# Tuning a nanobody against a metal-sulfur cluster assembly factor

The surface this nanobody covers runs along a helix near the target's N-terminus and spills onto the end of a second helix and nearby loops. It mixes prolines, leucines and other nonpolar residues with a few polar and charged side chains. The target is a metal-sulfur cluster assembly factor from Burkholderiales.

Target sequence: MASNPVGEALVAQARERLRQVMDPELGVNIVDLGLVESLHASAEGLALRMTLTSAACPMAESLLDEVEASLQALLPAPLQLDIELVFDPPWTPARMSAAARAQLGWGESAP

Starting nanobody: QVQLQESGGGLVQPGGSLRLSCAASGSISSIYIVGWYRQVPGKERELVATIFSDDFEYFADSARGRFTISRGNAKNTVYLQMNNLKPEDTAVYYCWSWSFDDGLRTTWGQGTQVTVSS

The two are predicted to dock like this:
């Protein structure tokens, strides 16, 4: 059987909860927008590395508070949540999912 | 200790439905996560669906829109309703749970076979 089914379940559920968290500028959930760099479970809990569409986003603190609140609900003591903002490499629109493009009315066009 | 017993597997034609049950016994009030994995012979197992104690649900992409997960009124049973079944859903389905009683222990059922074939 799986060696770490709890970690797998926690990561999967965390990703689903993050799909409920909207980027305040674009109104697209942060998973589909491509803001999640990595999401890992360990014996200590969850570690999230994420970015923003701009390093100068004035709503960054509010977004991070919402992310923290959403994920903390998954973690009974003694499991911990670690969130790190990373900006290298910077975000680009190429990181968006097909769903995000459809929601924003962005389609692909011939170059 | 928690013990899990799956049931409801069987043979079904493509497009059909099955409802799997995972009956828990023992220290069931401490269960935090219940989920379903499946394994096709020769392939790695796949997480199918989970339900947390606060009823938050997850579904793998292969199951989303076709499967639902729910809890019985007495909370000792979790159901996986599988609709519009396809041959690729053929697998042994395992219920598992994680509880915070006895040091956050993982418990597995013994599996129930689902076969989708005409």
């Amino acid at each position: 059987m799986a060696s770490n089914p709890v970690g797998e379940a926690l990561v999967a559920q965390a990703r689903e909860r993050l799909r409920q968290v909207m980027d305040p500028e674009l109104g697209v959930n942060i998973v589909d927008l491509g803001l999640v760099e990595s999401l890992h479970a360990s014996a200590e809990g969850l570690a999230l590395r994420m970015t923003l569409t701009s390093a100068a986003c004035p709503m960054a603190e509010s977004l991070l508070d919402e992310v923290e609140a959403s994920l903390q609900a998954l973690l009974p003591a003694p499991l911990q949540l670690d969130i790190e903002l990373v900006f290298d490499p910077p975000w680009t629109p190429a990181r968006m999912s097909a769903a995000a493009r459809a929601q924003l009315g962005w389609g692909e066009s011939a170059p | 200790q928690v013990q899990l017993q799956e049931s409801g597997g069987g043979l079904v034609q493509p497009g059909g439905s099955l409802r799997l049950s995972c009956a828990a016994s023992g220290s069931i009030s401490s269960i935090y996560i219940v989920g379903w994995y499946r394994q096709v012979p020769g392939k790695e197992r796949e997480l199918v669906a989970t339900i947390f104690s606060d009823d938050f649900e997850y579904f793998a992409d292969s199951a989303r829109g076709r499967f639902t997960i729910s809890r019985g009124n007495a909370k000792n049973t979790v159901y996986l309703q599988m609709n519009n079944l396809k041959p690729e859903d053929t697998a042994v389905y395992y219920c598992w749970s994680w509880s915070f009683d006895d040091g956050l222990r993982t418990t597995w059922g013994q599996g129930t076979q689902v076969t989708v074939s005409s």

Every structure and binding effect here comes from computation, not experiment. Numbering is sequential along each chain and follows no antibody scheme. Each mutant is built on the best design so far and compared with it, and substitutions are always in the nanobody.

## Mutant 1: Y32->G, F52->P, Y58->Q

Y32 in CDR1 rests on the target's P76. In CDR2, F52 covers the target's L10, Q13 and L74, and Y58 lies against its A12.

The predicted effect is negative, and the mutant cannot be placed reliably on the target. Losing three aromatic rings probably removes too much contact surface, though no one substitution can be blamed.

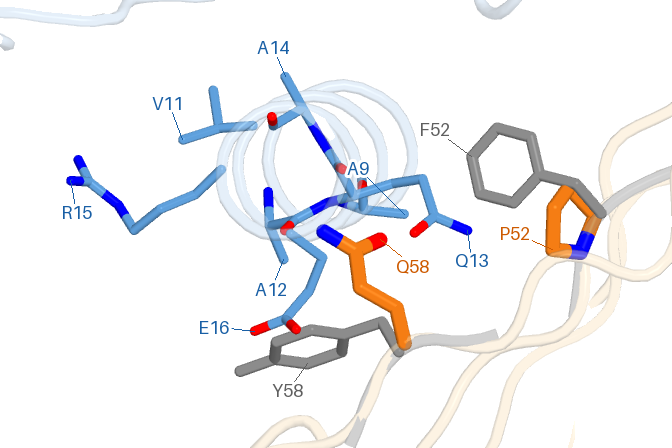
F52->P and Y58->Q near the target's A9, A12 and Q13, overlaid on the earlier pose, with old side chains gray, new ones orange and target residues blue. Throughout, dashed lines are the polar contacts of just the one model drawn; the text counts only contacts that most of the models share.

## Mutant 2: W98->L

W98 in CDR3 spans the target's V6 and L79.

This substitution has a negative predicted effect and leaves the binding pose uncertain. With these neighbors, leucine may be too small to replace the indole.

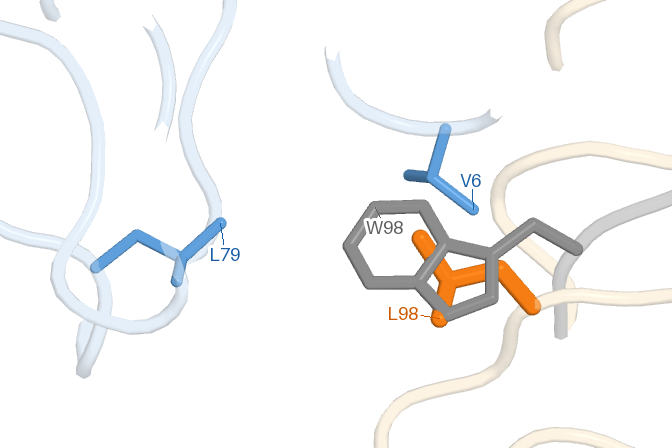
W98->L beside the target's V6 and L79.

## Mutant 3: T50->L, Y58->Q, W96->I

T50 in CDR2 only grazes the target's A9 and Q13, and Y58 meets its A12. W96 in CDR3 covers the target's P5, V6 and A9.

Together they are predicted to have a negative effect, with no dependable pose. Two lost rings or crowding at position 50 could be responsible.

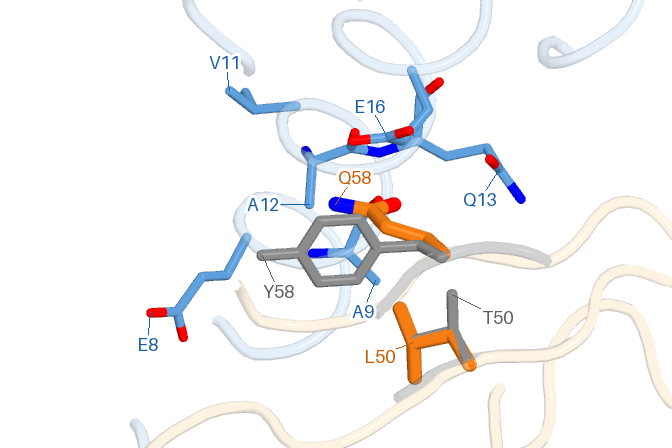
Y58->Q and T50->L, overlaid on the earlier pose, near the target's A9, A12 and Q13.

## Mutant 4: F56->Y

F56 in CDR2 lies against the target's Q13 and R17, with a backbone hydrogen bond to Q13.

Just one hydroxyl is added, yet the predicted effect is negative. No trustworthy pose emerges, so the contacts offer no explanation.

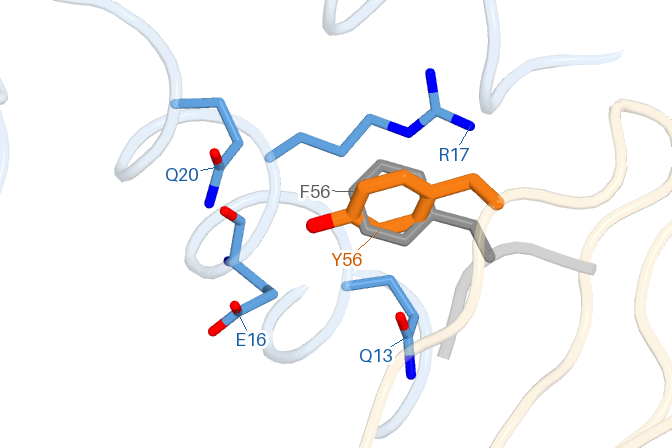
F56->Y with the target's Q13, E16, R17 and Q20.

## Mutant 5: T50->Y

Here T50, in light contact with the target's A9 and Q13, changes alone.

The effect is predicted to be negative, and the placement is uncertain. Tyrosine, like leucine, may be too bulky this close to the helix.

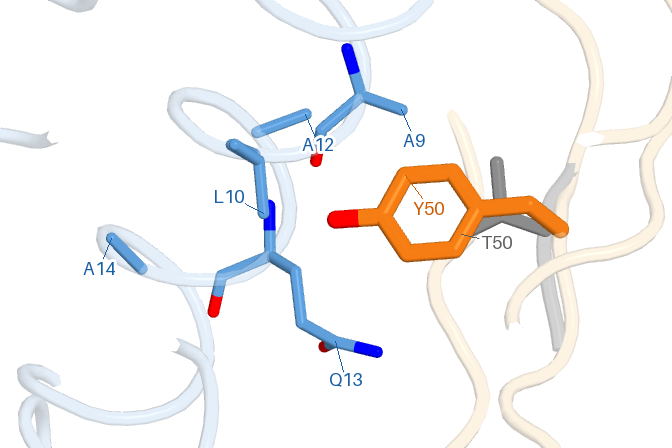
T50->Y, overlaid on the earlier pose, near the target's A9, A12 and Q13.

## Mutant 6: Y58->I

Y58 holds its ring against the target's A12.

Isoleucine gives a negative predicted effect and no reliable pose. A flat ring may cover the small alanine better than a branched side chain can.

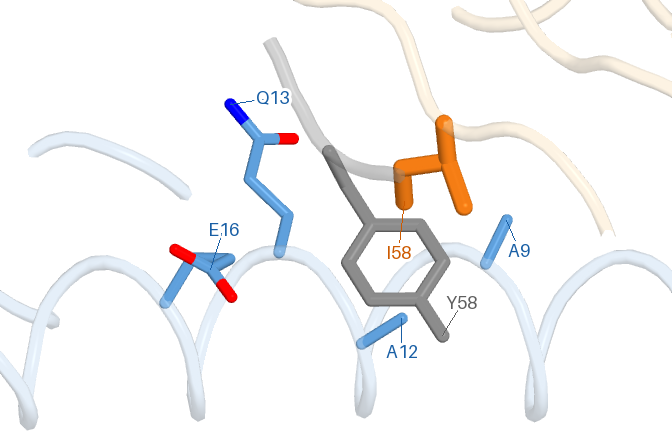
Y58->I near the target's A12 and E16.

## Mutant 7: F52->N

F52 sits against the target's nonpolar L10 and L74 and its polar Q13.

The predicted effect is strongly positive, making this the best design so far. N52 hydrogen-bonds to the target's Q13, and so does the nanobody's T50. L104 in CDR3 also gains contact with the target's V6 and S42. An amide is a natural partner for glutamine, and in this setting the smaller residue may let the whole interface settle.

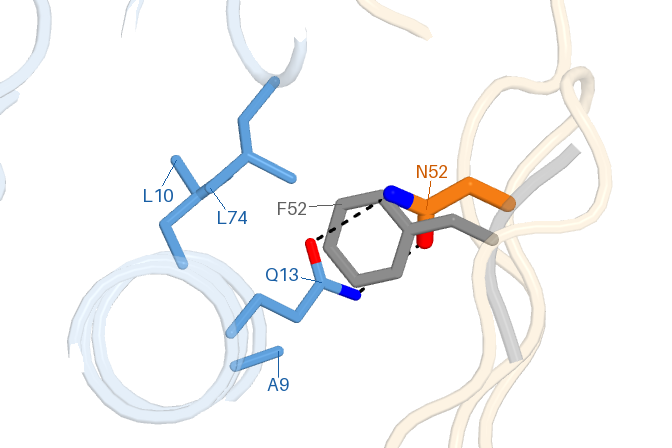
F52->N among the target's L10, Q13 and L74.

## Mutant 8: Y32->F, S53->R, E57->P

Y32 touches the target's P76, while S53 and E57 in CDR2 make no lasting contact.

For this trio, the predicted effect is negative. F32 adds the target's L74, R53 stays free, and P57 brushes the target's Q13 and E16. The nanobody's F56 loses its packing against the target's Q13, and L104 leaves the target's S42. Proline could be distorting CDR2, but it is not tested alone.

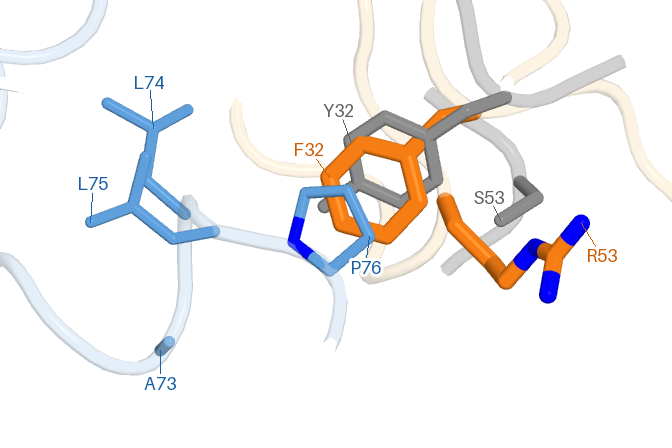
Y32->F and S53->R near the target's L74 and P76.

## Mutant 9: Y32->F, S53->R, T106->S

Y32 again starts on the target's P76, and S53 has no regular partner. T106 in CDR3 leans on the target's P5 and V6.

The combination has a positive predicted effect and becomes the best design so far. F32 touches the target's L74 and P76, R53 remains free, and S106 keeps only faint contact. Framework Y37 gains a hydrogen bond to the backbone of the target's P5. The contrast with mutant 8 suggests that P57 hurts, S106 helps, or both.

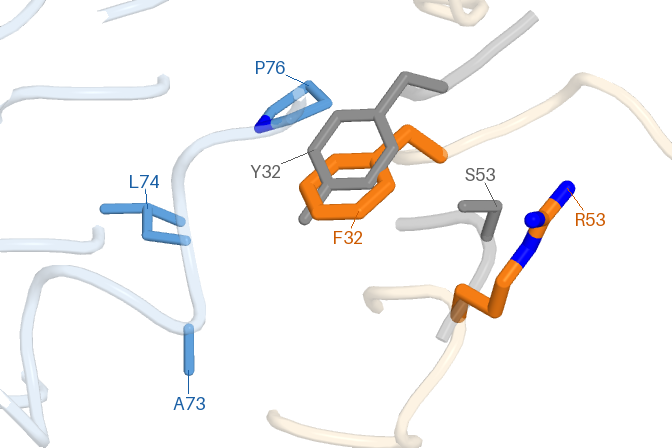
Y32->F and S53->R with the target's A73, L74 and P76.

## Mutant 10: W98->L

W98 now contacts the target's V6, L10, P76 and L79.

This time the predicted effect is positive, and L98 joins the best design so far. It keeps only the target's V6 and L10, but its neighbors adjust: F32 moves from the target's L74 to L10, and the nanobody's I33 takes over L74. N52 loses its hydrogen bond to the target's Q13. The substitutions accumulated since mutant 2 apparently let this nonpolar cluster close around a smaller residue.

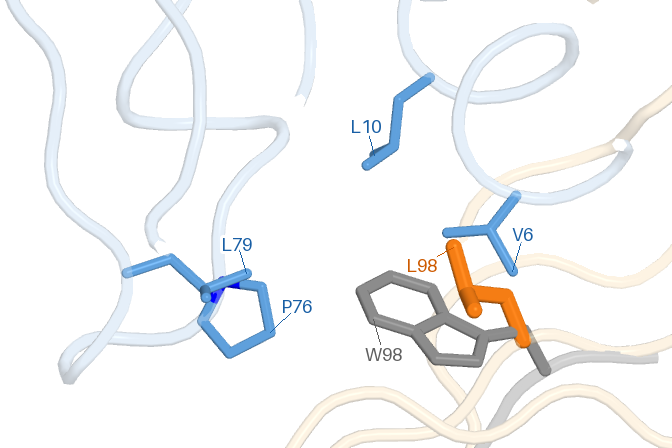
W98->L facing the target's V6, L10, P76 and L79.

## Mutant 11: L104->I

L104 in CDR3 bridges the target's A43 and L79.

Moving the branch point has a negative predicted effect. I104 keeps the target's L79 but misses A43, so leucine's shape probably fits better.

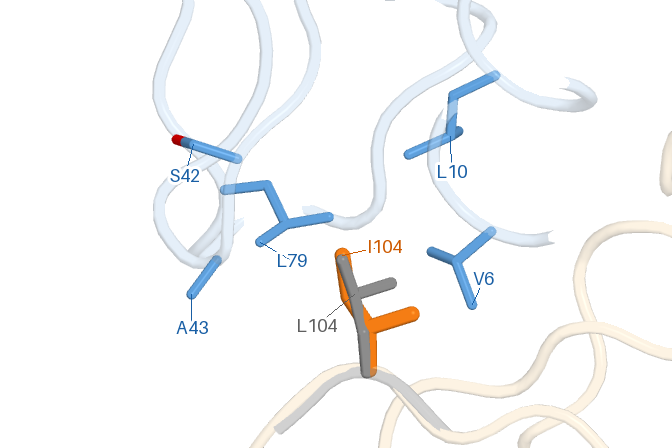
L104->I near the target's A43 and L79.

## Mutant 12: N52->D, F100->R, L104->I

N52 skims the target's Q13, R17, A73 and L74. F100 in CDR3 covers the target's P76, P78 and L79, and L104 meets its A43 and L79.

The predicted effect is roughly neutral, so nothing is carried forward. D52 hydrogen-bonds to the target's Q13 and forms a salt bridge with its R17. R100 touches the target's P76 and A77, and I104 its P78 and L79, while framework R64 loses its salt bridge to the target's E16. Gains at position 52 may offset losses elsewhere.

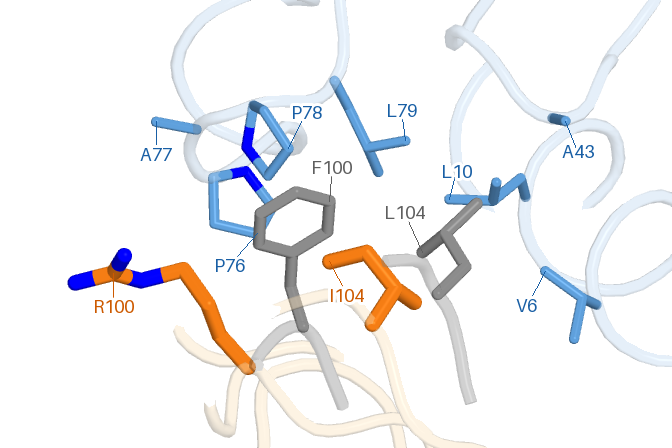
F100->R and L104->I along the target's P76, A77, P78 and L79.

## Mutant 13: F100->R

F100, lying across the target's P76, P78 and L79, now changes alone.

A large negative effect is predicted. R100 retains only the target's P78, and the nanobody's F32 and I33 lose the target's L10 and L74. A charged, flexible side chain seems poorly suited to this nonpolar loop, which supports the idea that D52 compensates in mutant 12.

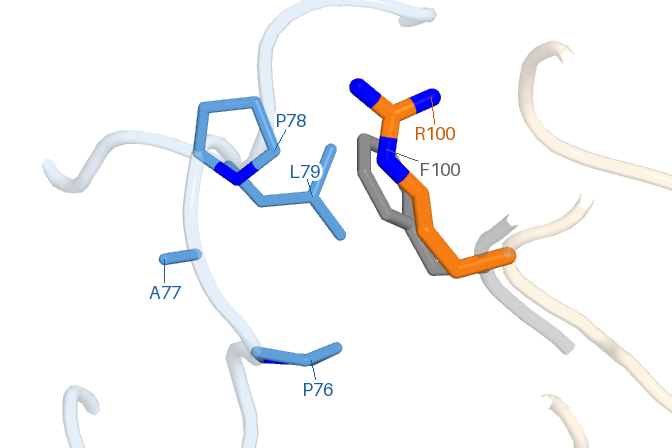
F100->R beside the target's P76, P78 and L79.

## Mutant 14: F32->Y, N52->F, L98->W

All three positions return to their starting residues. F32 touches the target's L10 and P76, N52 lightly meets its Q13, R17, A73 and L74, and L98 contacts its V6 and L10.

The predicted effect is about neutral, and the best design so far stands. Y32 keeps only the target's P76, F52 covers its Q13 and L74, and W98 spans its V6, L10, P76 and L79. This looks like an alternative way to fill the same patch. Only R53 and S106 separate this mutant from the start, so they may matter more than their contacts suggest.

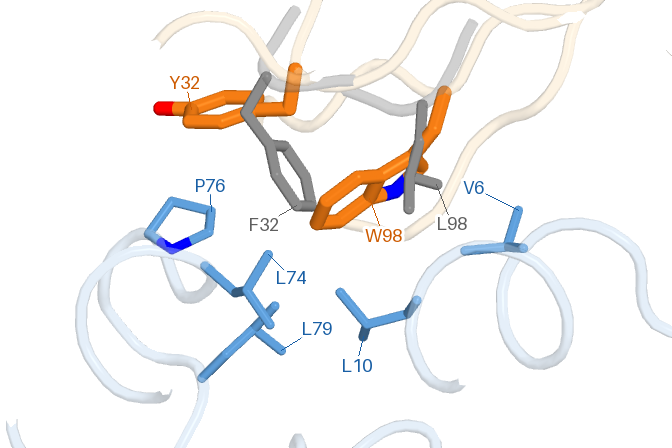
L98->W and F32->Y around the target's V6, L10, P76 and L79.

## Mutant 15: F32->I, D54->G, F56->L

F32 contacts the target's L10 and P76, and D54 in CDR2 forms a salt bridge with its R17. F56 lies along the target's E16, R17 and Q20, with a backbone hydrogen bond to its Q13.

The outcome is a negative predicted effect. I32 keeps only the target's P76, G54 gives up the salt bridge, and L56 retains the hydrogen bond but no longer reaches the target's Q20. Any of these losses could contribute.

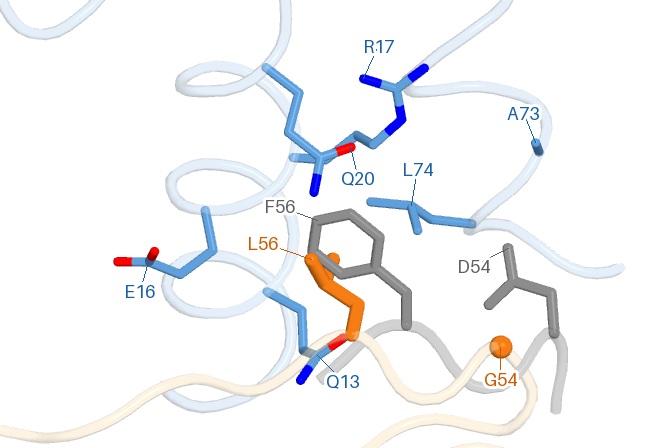
F56->L and D54->G beside the target's Q13, E16, R17 and Q20.

## Mutant 16: F32->Y, F56->D, L98->A

F32 meets the target's L10 and P76, F56 its E16, R17 and Q20, and L98 its V6 and L10.

Here the predicted effect is strongly negative. Y32 hydrogen-bonds to the backbone of the target's L74, and D56 pairs with its R17, but the nanobody's D54 loses that same partner. Neither Y32 nor A98 reaches the target's L10. The new polar contacts probably cannot repay the lost nonpolar packing.

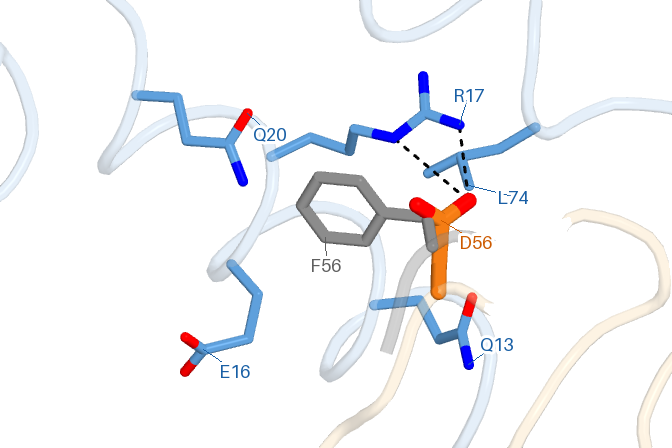
F56->D near the target's Q13, E16 and R17.

## Mutant 17: F32->Y

F32, against the target's L10 and P76, gains a hydroxyl with no other change.

The predicted effect is negative, and by a wide margin. Y32 keeps the target's P76 but loses L10. The nanobody's I33 and F100 lose the target's L74 and L79, and F56 loses its backbone hydrogen bond. The hydroxyl may disrupt the cluster built around N52 and L98, whereas mutant 14 tolerates it alongside F52 and W98.

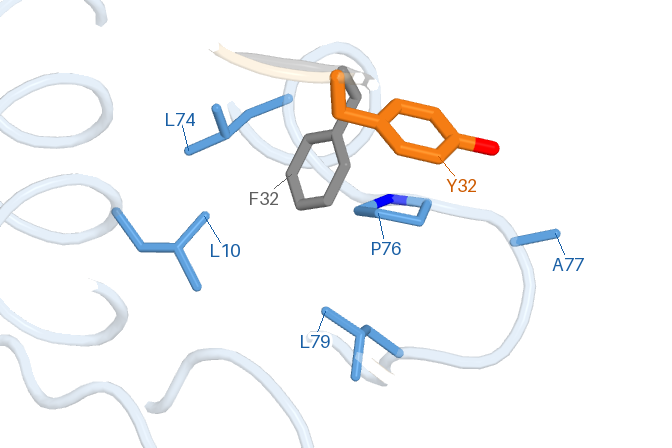
F32->Y near the target's L10, L74 and P76.

## What this target wants

The best design overall is mutant 10, carrying Y32->F, F52->N, S53->R, W98->L and T106->S. Its interface is modelled with confidence, and its predicted binding is far better than that of the start.

Final nanobody: QVQLQESGGGLVQPGGSLRLSCAASGSISSIFIVGWYRQVPGKERELVATINRDDFEYFADSARGRFTISRGNAKNTVYLQMNNLKPEDTAVYYCWSLSFDDGLRSTWGQGTQVTVSS

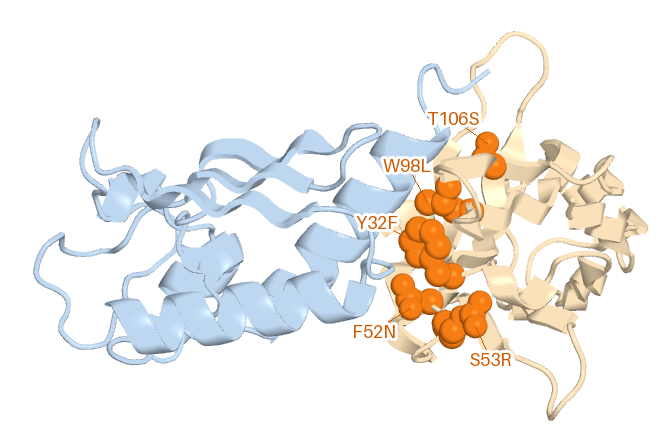
The final complex, with the target pale blue, the nanobody pale orange and side chains that differ from the start as orange spheres.

The predictions favor close nonpolar coverage of the target's V6, L10, L74, P76, P78 and L79. The nanobody supplies it with F32, I33, L98, F100 and L104. Positions 32, 52 and 98 are best chosen together, since F/N/L and Y/F/W fare similarly in the presence of R53 and S106.

Along the target's first helix, the favored design keeps the rings of Y37, W96 and W108 around the target's P5, with Y58 on its A12 and F56 beside its R17. Polar pairs complete the interface: the nanobody's Y37, T50, D54 and R64 meet the target's E8, Q13, R17 and E16, respectively.

The predictions argue against bulk at position 50, replacing the rings at 56 or 58, arginine alone at 100, isoleucine alone at 104, and tyrosine at 32 when N52 and L98 are present.